Swapping residues in a nanobody against a Mesomycoplasma ovipneumoniae protein

The target is the transketolase-like TK C-terminal-containing protein of Mesomycoplasma ovipneumoniae, possibly just one domain of it.

Target: MDSAYYIYKTELAKINILASGSEVGLAKKLIDKLAQNQIFANLISVPILQNLVENSLLIKKLELQKLPIFAIEASNDPLWFKLATVQKFSGHFASGFGESAPGDIVYELKGFNVDYLFEKVLKFLENK

Starting nanobody, numbered sequentially along the chain: QVQLVESVGGLVQPGDSLRLSCAASGPKVRIYGMAWFRQVPGKEREFVSHISSSGSTEYADSVEGRFTISRDSAKRTVYLQMNTLAPEDTAAYYCAASLGYFDDGSDSTFYSSWGQGTLVTVSS

Predicted starting complex, target first:
């Protein structure tokens, strides 16, 4: 099993959305909402983040250097930010540095919902 | 934006056959796959069949062996040949198209274009 792989890939993509674990389901809904607004995105599952960020051949195979990267994970793993050396990078994580992961009720209040993520992606794409 | 238009459905008897078509119009973007879904009022929409741009096909268990999906790439049209129709096949049938690649044709999340639906009624 690859450490990262495409779940959805389109030639129309303007952004790569990366998600791990339980956030893959959320990212699928985000892709759907983006497409309804004529913003197309690739979706890449990242089961093993460390193996992705340490593997320049995989990064190149997935062409992560070609489009802005937006990552979603309900954790505070700083390894995600290694992808900022590859391409314009942002994301939504359970906490900034130093925060604990939220509980279930707090999950959606902390922005792990489609409407909030959609707006954050739009703002990210507007920033050059 | 890709628009999808299904053919007129119909009222048929059990055991009859019916052929649906769905034509895509609009911008000349690549369509990676087309599918049929159906919905009975009060129930969730369910997968019927998918055909990829390479010609690979998928079928729901409930229709496998009775329904055949095919395509005419020159006309950007997908067809559903429905044989041995039964009352349980009564539903609104929806055509869908994807502008990207994904493995599971039954996953409705990745279809960006949908037809308006066409009613097929199999009398009981």
């Amino acid at each position: 099993m690859d450490s990262a792989y495409y779940i959805y890939k389109t030639e129309l993509a303007k952004i790569n959305i990366l998600a791990s674990g339980s956030e893959v389901g959320l990212a699928k809904k985000l892709i759907d909402k983006l497409a309804q607004n004529q913003i197309f995105a690739n979706l890449i599952s990242v089961p093993i983040l460390q193996n992705l960020v340490e593997n320049s051949l995989l990064i190149k195979k997935l062409e992560l250097q070609k489009l802005p990267i937006f990552a979603i994970e309900a954790s505070n793993d700083p390894l995600w930010f290694k992808l900022a050396t590859v391409q314009k990078f942002s994301g939504h994580f359970a906490s900034g540095f130093g925060e604990s992961a939220p509980g279930d009720i707090v999950y959606e209040l902390k922005g792990f919902n489609v409407d909030y993520l959609f707006e954050k992606v739009l703002k990210f794409l507007e920033n050059k | 934006q890709v628009q999808l238009v299904e053919s007129v459905g119909g009222l048929v008897q059990p055991g009859d056959s019916l052929r649906l078509s769905c034509a895509a119009s609009g911008p000349k973007v690549r369509i990676y796959g087309m599918a049929w879904f159906r919905q009975v009022p009060g129930k969730e929409r369910e997968f019927v069949s998918h055909i990829s741009s390479s010609g690979s096909t998928e079928y729901a268990d409930s229709v496998e062996g009775r329904f055949t999906i095919s395509r005419d790439s020159a006309k950007r049209t997908v067809y559903l040949q429905m044989n041995t129709l039964a009352p349980e096949d009564t539903a609104a049938y929806y055509c869908a198209a994807s502008l990207g690649y994904f493995d599971d044709g039954s996953d409705s999340t990745f279809y960006s274009s949908w037809g308006q639906g066409t009613l097929v009624t199999v009398s009981s």

All structures and binding changes here were computed, not measured, and reflect how a prediction rated each variant's interface.

The first trial made the nanobody swaps V29I in CDR1 and D103L and T109S in CDR3. V29 and D103 had no steady contacts, and T109 only grazed the target's helix at K28 and D32. Predicted affinity fell sharply. The variant could not be placed reliably on the target, and so few original contacts do not explain why.

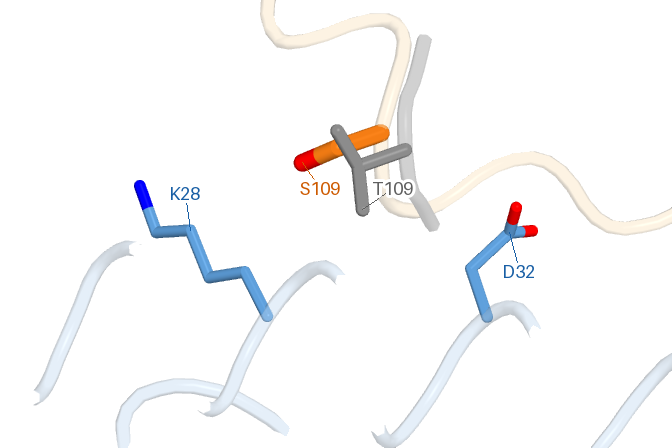
T109S beside target K28 and D32, with the old side chain gray, the new one orange and target residues blue. Each close-up shows one of several predicted models, with close polar atoms joined by dashes; the text follows the consensus of the predictions, so the two can differ.

Trial 2 tried R30Y and Y32F in CDR1, where R30 brushed target E11 and Y32 lay against it and hydrogen-bonded to it. This scored far below the parent, with no dependable binding position. Removing a positive charge and a hydroxyl near a glutamate may have hurt, but the swaps were not tested separately.

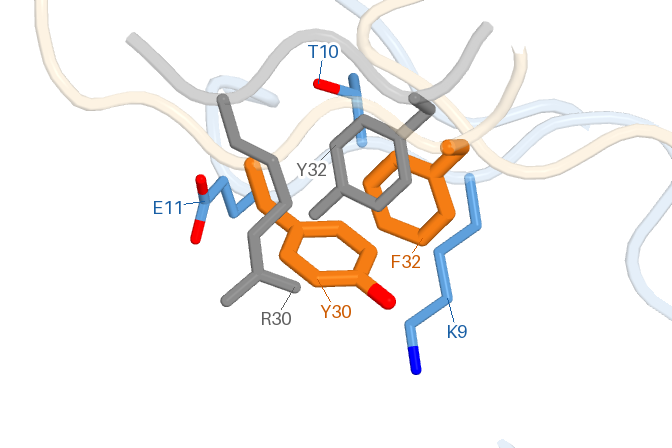
Y32F and R30Y with target K9, T10 and E11.

Trial 3 was a single CDR3 swap, Y101W. The tyrosine had held the target only through a backbone-to-backbone hydrogen bond with K9. Predicted affinity rose, and this became the parent. Tryptophan kept that bond and also rested against target Y6, so its larger ring system probably reached a surface that tyrosine missed.

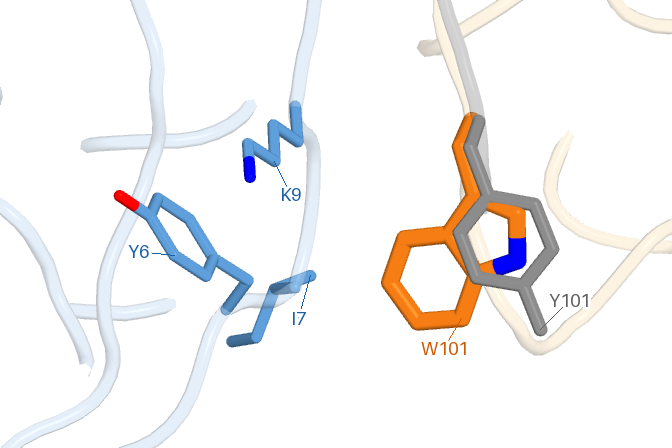
Y101W with target Y6, I7 and K9.

Trial 4 paired L99I with W101K. CDR3's L99 hydrogen-bonded through its backbone to target T10 and nestled against L12 and F40, while W101 touched Y6 and bonded to K9. The variant scored below the parent. Isoleucine kept leucine's contacts, whereas lysine kept only the K9 bond, which makes the lost Y6 contact the likelier cause.

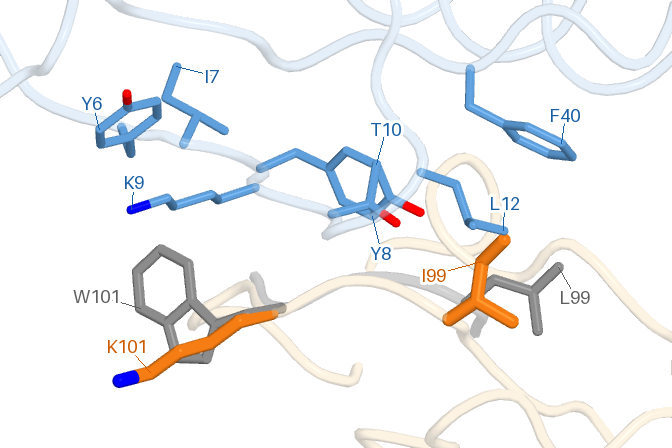
L99I and W101K with target Y6 through T10, L12 and F40.

Next came W101Y, F102Y and T109A. W101 sat on target Y6, F102 leaned on Y8, and T109 skimmed the helix. Predicted affinity dropped steeply. A109 met target K28 and the binder's D103 and F110 gained contacts, but Y101 missed Y6 and Y102 only grazed I7 and Y8. Binder G100 also lost its backbone bond to Y8, and Y32 and L99 loosened from E11 and F40, suggesting a poorer seating overall.

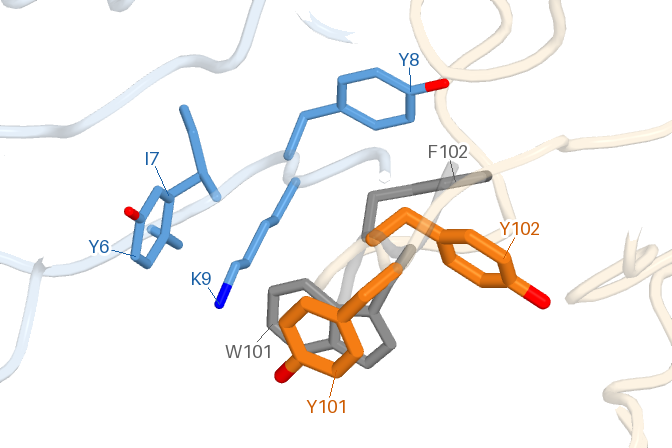
W101Y and F102Y with target Y6 through K9.

Trial 6 changed CDR3 with F102N, D103R and G105P. F102 rested on target Y8, D103 just reached I7, and G105 had no steady partner. The result scored above the parent and replaced it. R103 lay along target Y5 and I7, hydrogen-bonded to the backbone of Y6 and paired backbones with I7, while binder T109 settled onto K28. N102 made only glancing contact and P105 none that lasted. Arginine's long reach along the target strand is a plausible reason, though proline could also have helped by stiffening the loop.

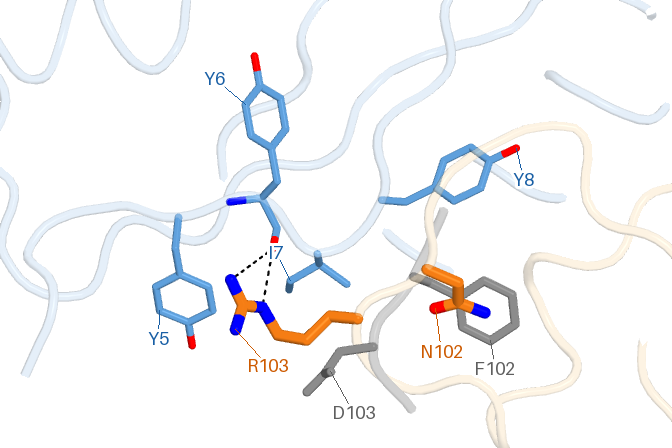
D103R and F102N with target Y5 through Y8.

Trial 7 combined Y32F, N102Y and F110Y. Y32 bonded to target E11, N102 brushed I7 and Y8, and CDR3's F110 sat among I7, Y8, K28 and I31. Predicted affinity fell a long way, and no trustworthy complex emerged. A hydroxyl may be unwelcome in the largely hydrophobic spot around F110, but either other swap could be responsible.

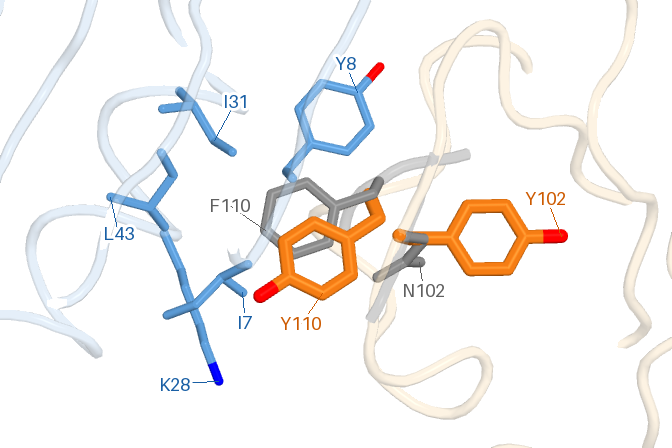
F110Y and N102Y with target I7, Y8, K28, I31 and L43.

In trial 8 the swaps were R30S, L99I and G100S. R30 now formed a salt bridge with target E11, L99 engaged T10, L12 and F40, and G100's backbone bonded to Y8. The variant landed far below the parent, its position on the target uncertain. Serine cannot form that salt bridge, and a side chain at 100 might crowd the close backbone approach.

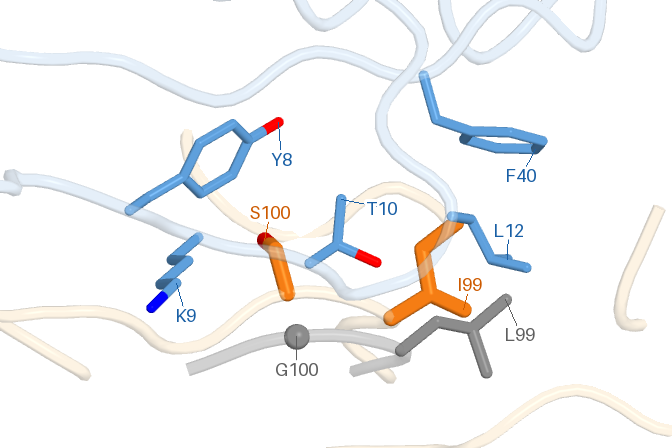
L99I and G100S with target Y8, K9, T10, L12 and F40.

Trial 9 introduced Y32I and T109I. Y32 still contacted and bonded to target E11, and T109 touched only K28. Up went the predicted affinity, and both swaps were carried forward. I32 had no steady contact, so the E11 bond was dispensable here. I109 spread across target K28, K29 and D32, and binder N102 closed in on Y8. Isoleucine probably covered the carbon-rich stems of those charged helix residues better than threonine, although its effect was not isolated.

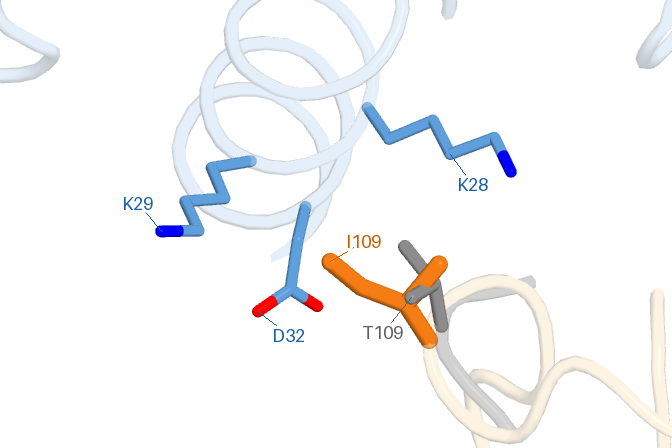
T109I with target K28, K29 and D32.

Trial 10 tested W101Y and I109G, at the residues covering target Y6 and the helix, respectively. It scored well below the parent. Y101 kept only the K9 bond, G109 hardly reached K28 and D32, and R103 lost its bond to Y6. Binder F110 picked up target I31 and L43, but that apparently could not offset shrinking both side chains.

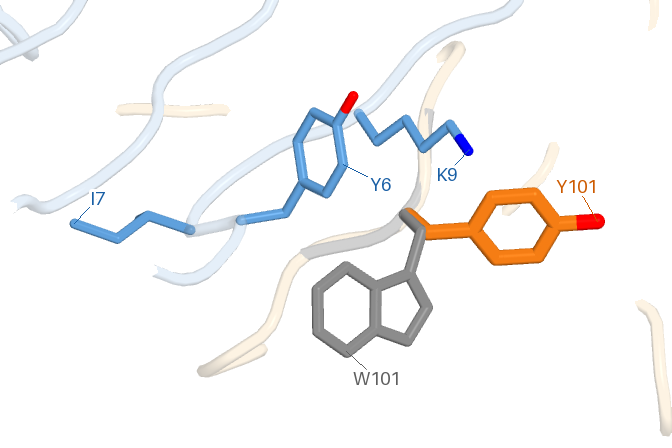
W101Y with target Y6, I7 and K9.

Trial 11 brought together L99I, N102T and F110Y. L99 touched target L12 and F40, N102 touched Y8, and F110 touched I7, Y8 and K28. A large fall in predicted affinity followed. I99 lost L12, T102 slipped to a light contact, and Y110 lost I7. These swaps look conservative, but small changes in branching and polarity seem to have loosened the fit in several places.

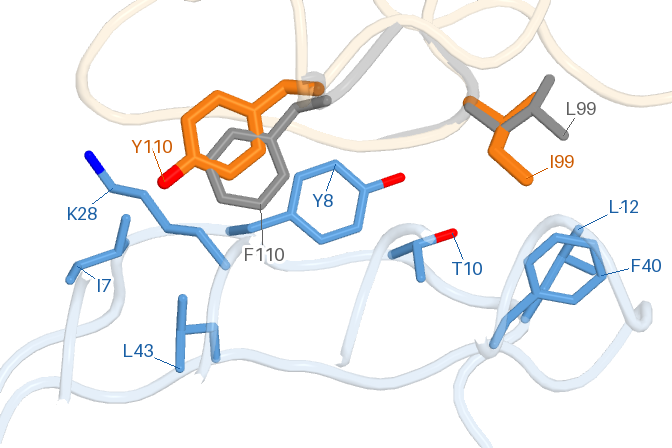
F110Y and L99I with target I7, Y8, T10, L12, K28, F40 and L43.

Trial 12 made W101Y, R103L and I109T. W101 and R103 held the target strand around Y5 to I7, and I109 spanned the helix. The variant came in far below the parent. L103 retained Y5 and I7 but not the hydrogen bond to Y6. Y101 again missed Y6, T109 reached only K28, and N102 came away from Y8. Reverting 101 and 109 could account for much of the drop, so leucine's share is unclear.

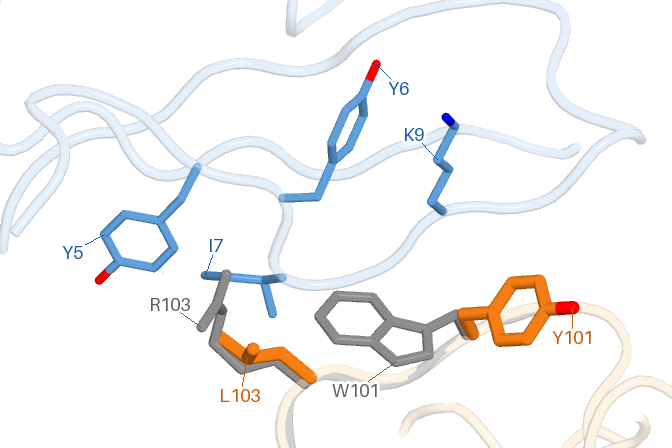
R103L and W101Y with target Y5, Y6, I7 and K9.

Trial 13 applied L99I, G100K and W101R to the stretch whose backbone bonded to target T10, Y8 and K9. Predicted affinity plunged, and the nanobody found no convincing placement. Lysine may not fit where glycine sat, and the added positive charges near target K9 may have been repelled.

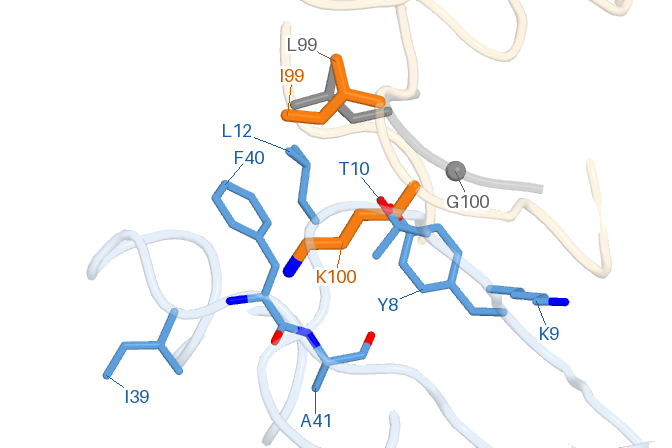
L99I and G100K, laid onto the parent's pose, with target Y8, K9, T10, L12, I39, F40 and A41.

Trial 14 used S98K, L99F and F110L, all in CDR3. S98 grazed target Y8, L99 lay against L12 and F40, and F110 covered I7, Y8 and K28. This scored below the parent. K98 found no steady partner, F99 kept only the T10 bond, L110 lost I7, and N102 left Y8. Binder D107 moved closer against K28, but the lost hydrophobic contacts probably mattered more.

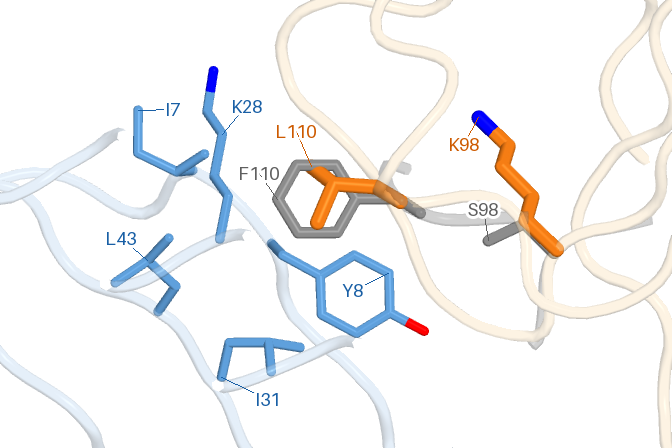
F110L and S98K with target I7, Y8, K28, I31 and L43.

Trial 15 tried L99A, N102T and R103M, at residues touching target L12 and F40, Y8, and Y5 to I7, respectively. Predicted affinity held about level, so the parent stayed. A99 lost L12, T102 only skimmed the strand, and M103 kept Y5 and I7 without the Y6 bond. In CDR1, V29 and R30 reached target L12, and R30 bonded to Q38, which may have compensated.

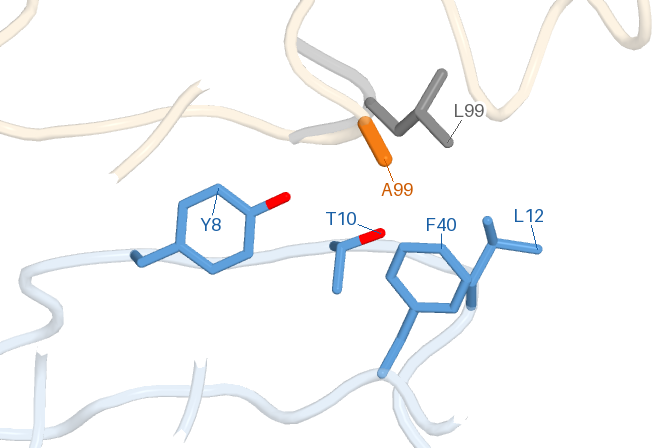
L99A with target Y8, T10, L12 and F40.

The best design was the one from trial 9, carrying Y32I, Y101W, F102N, D103R, G105P and T109I. It scored far above the start, with a confidently predicted interface.

Final nanobody: QVQLVESVGGLVQPGDSLRLSCAASGPKVRIIGMAWFRQVPGKEREFVSHISSSGSTEYADSVEGRFTISRDSAKRTVYLQMNTLAPEDTAAYYCAASLGWNRDPSDSIFYSSWGQGTLVTVSS

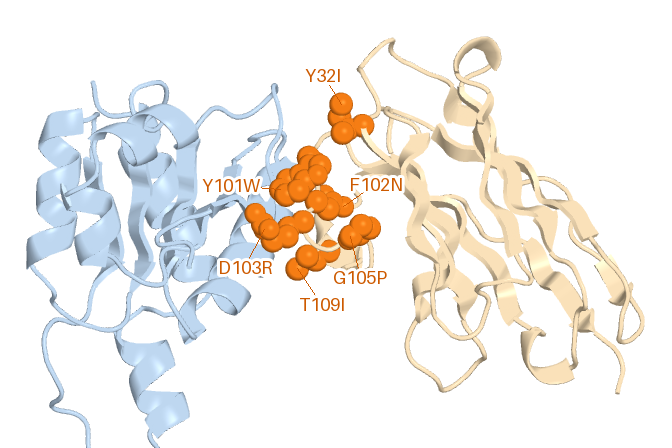
The final complex, with the target pale blue, the binder pale orange and changed side chains as orange spheres.

For this target, the predictions favored a CDR3 that runs along Y5 to T10, making backbone hydrogen bonds from binder positions 99, 100, 101 and 103. Tryptophan at 101, covering target Y6, had the clearest support, as the only gain from a lone swap. Position 103 suited a long side chain over Y5 and I7, with arginine in the best design and methionine apparently tolerated. Leucine fitted 99, against L12 and F40, though alanine passed when CDR1 moved in, and asparagine sufficed at 102. Toward the helix, the favored set was D107 in a salt bridge with target K28, isoleucine at 109 across K28, K29 and D32, and phenylalanine at 110 between helix and strand.

The predictions argued against replacing G100, W101 or F110, shrinking I109, or putting isoleucine or phenylalanine at 99 or phenylalanine at 32. Most of those warnings came from combined swaps, so they are less certain for any one position.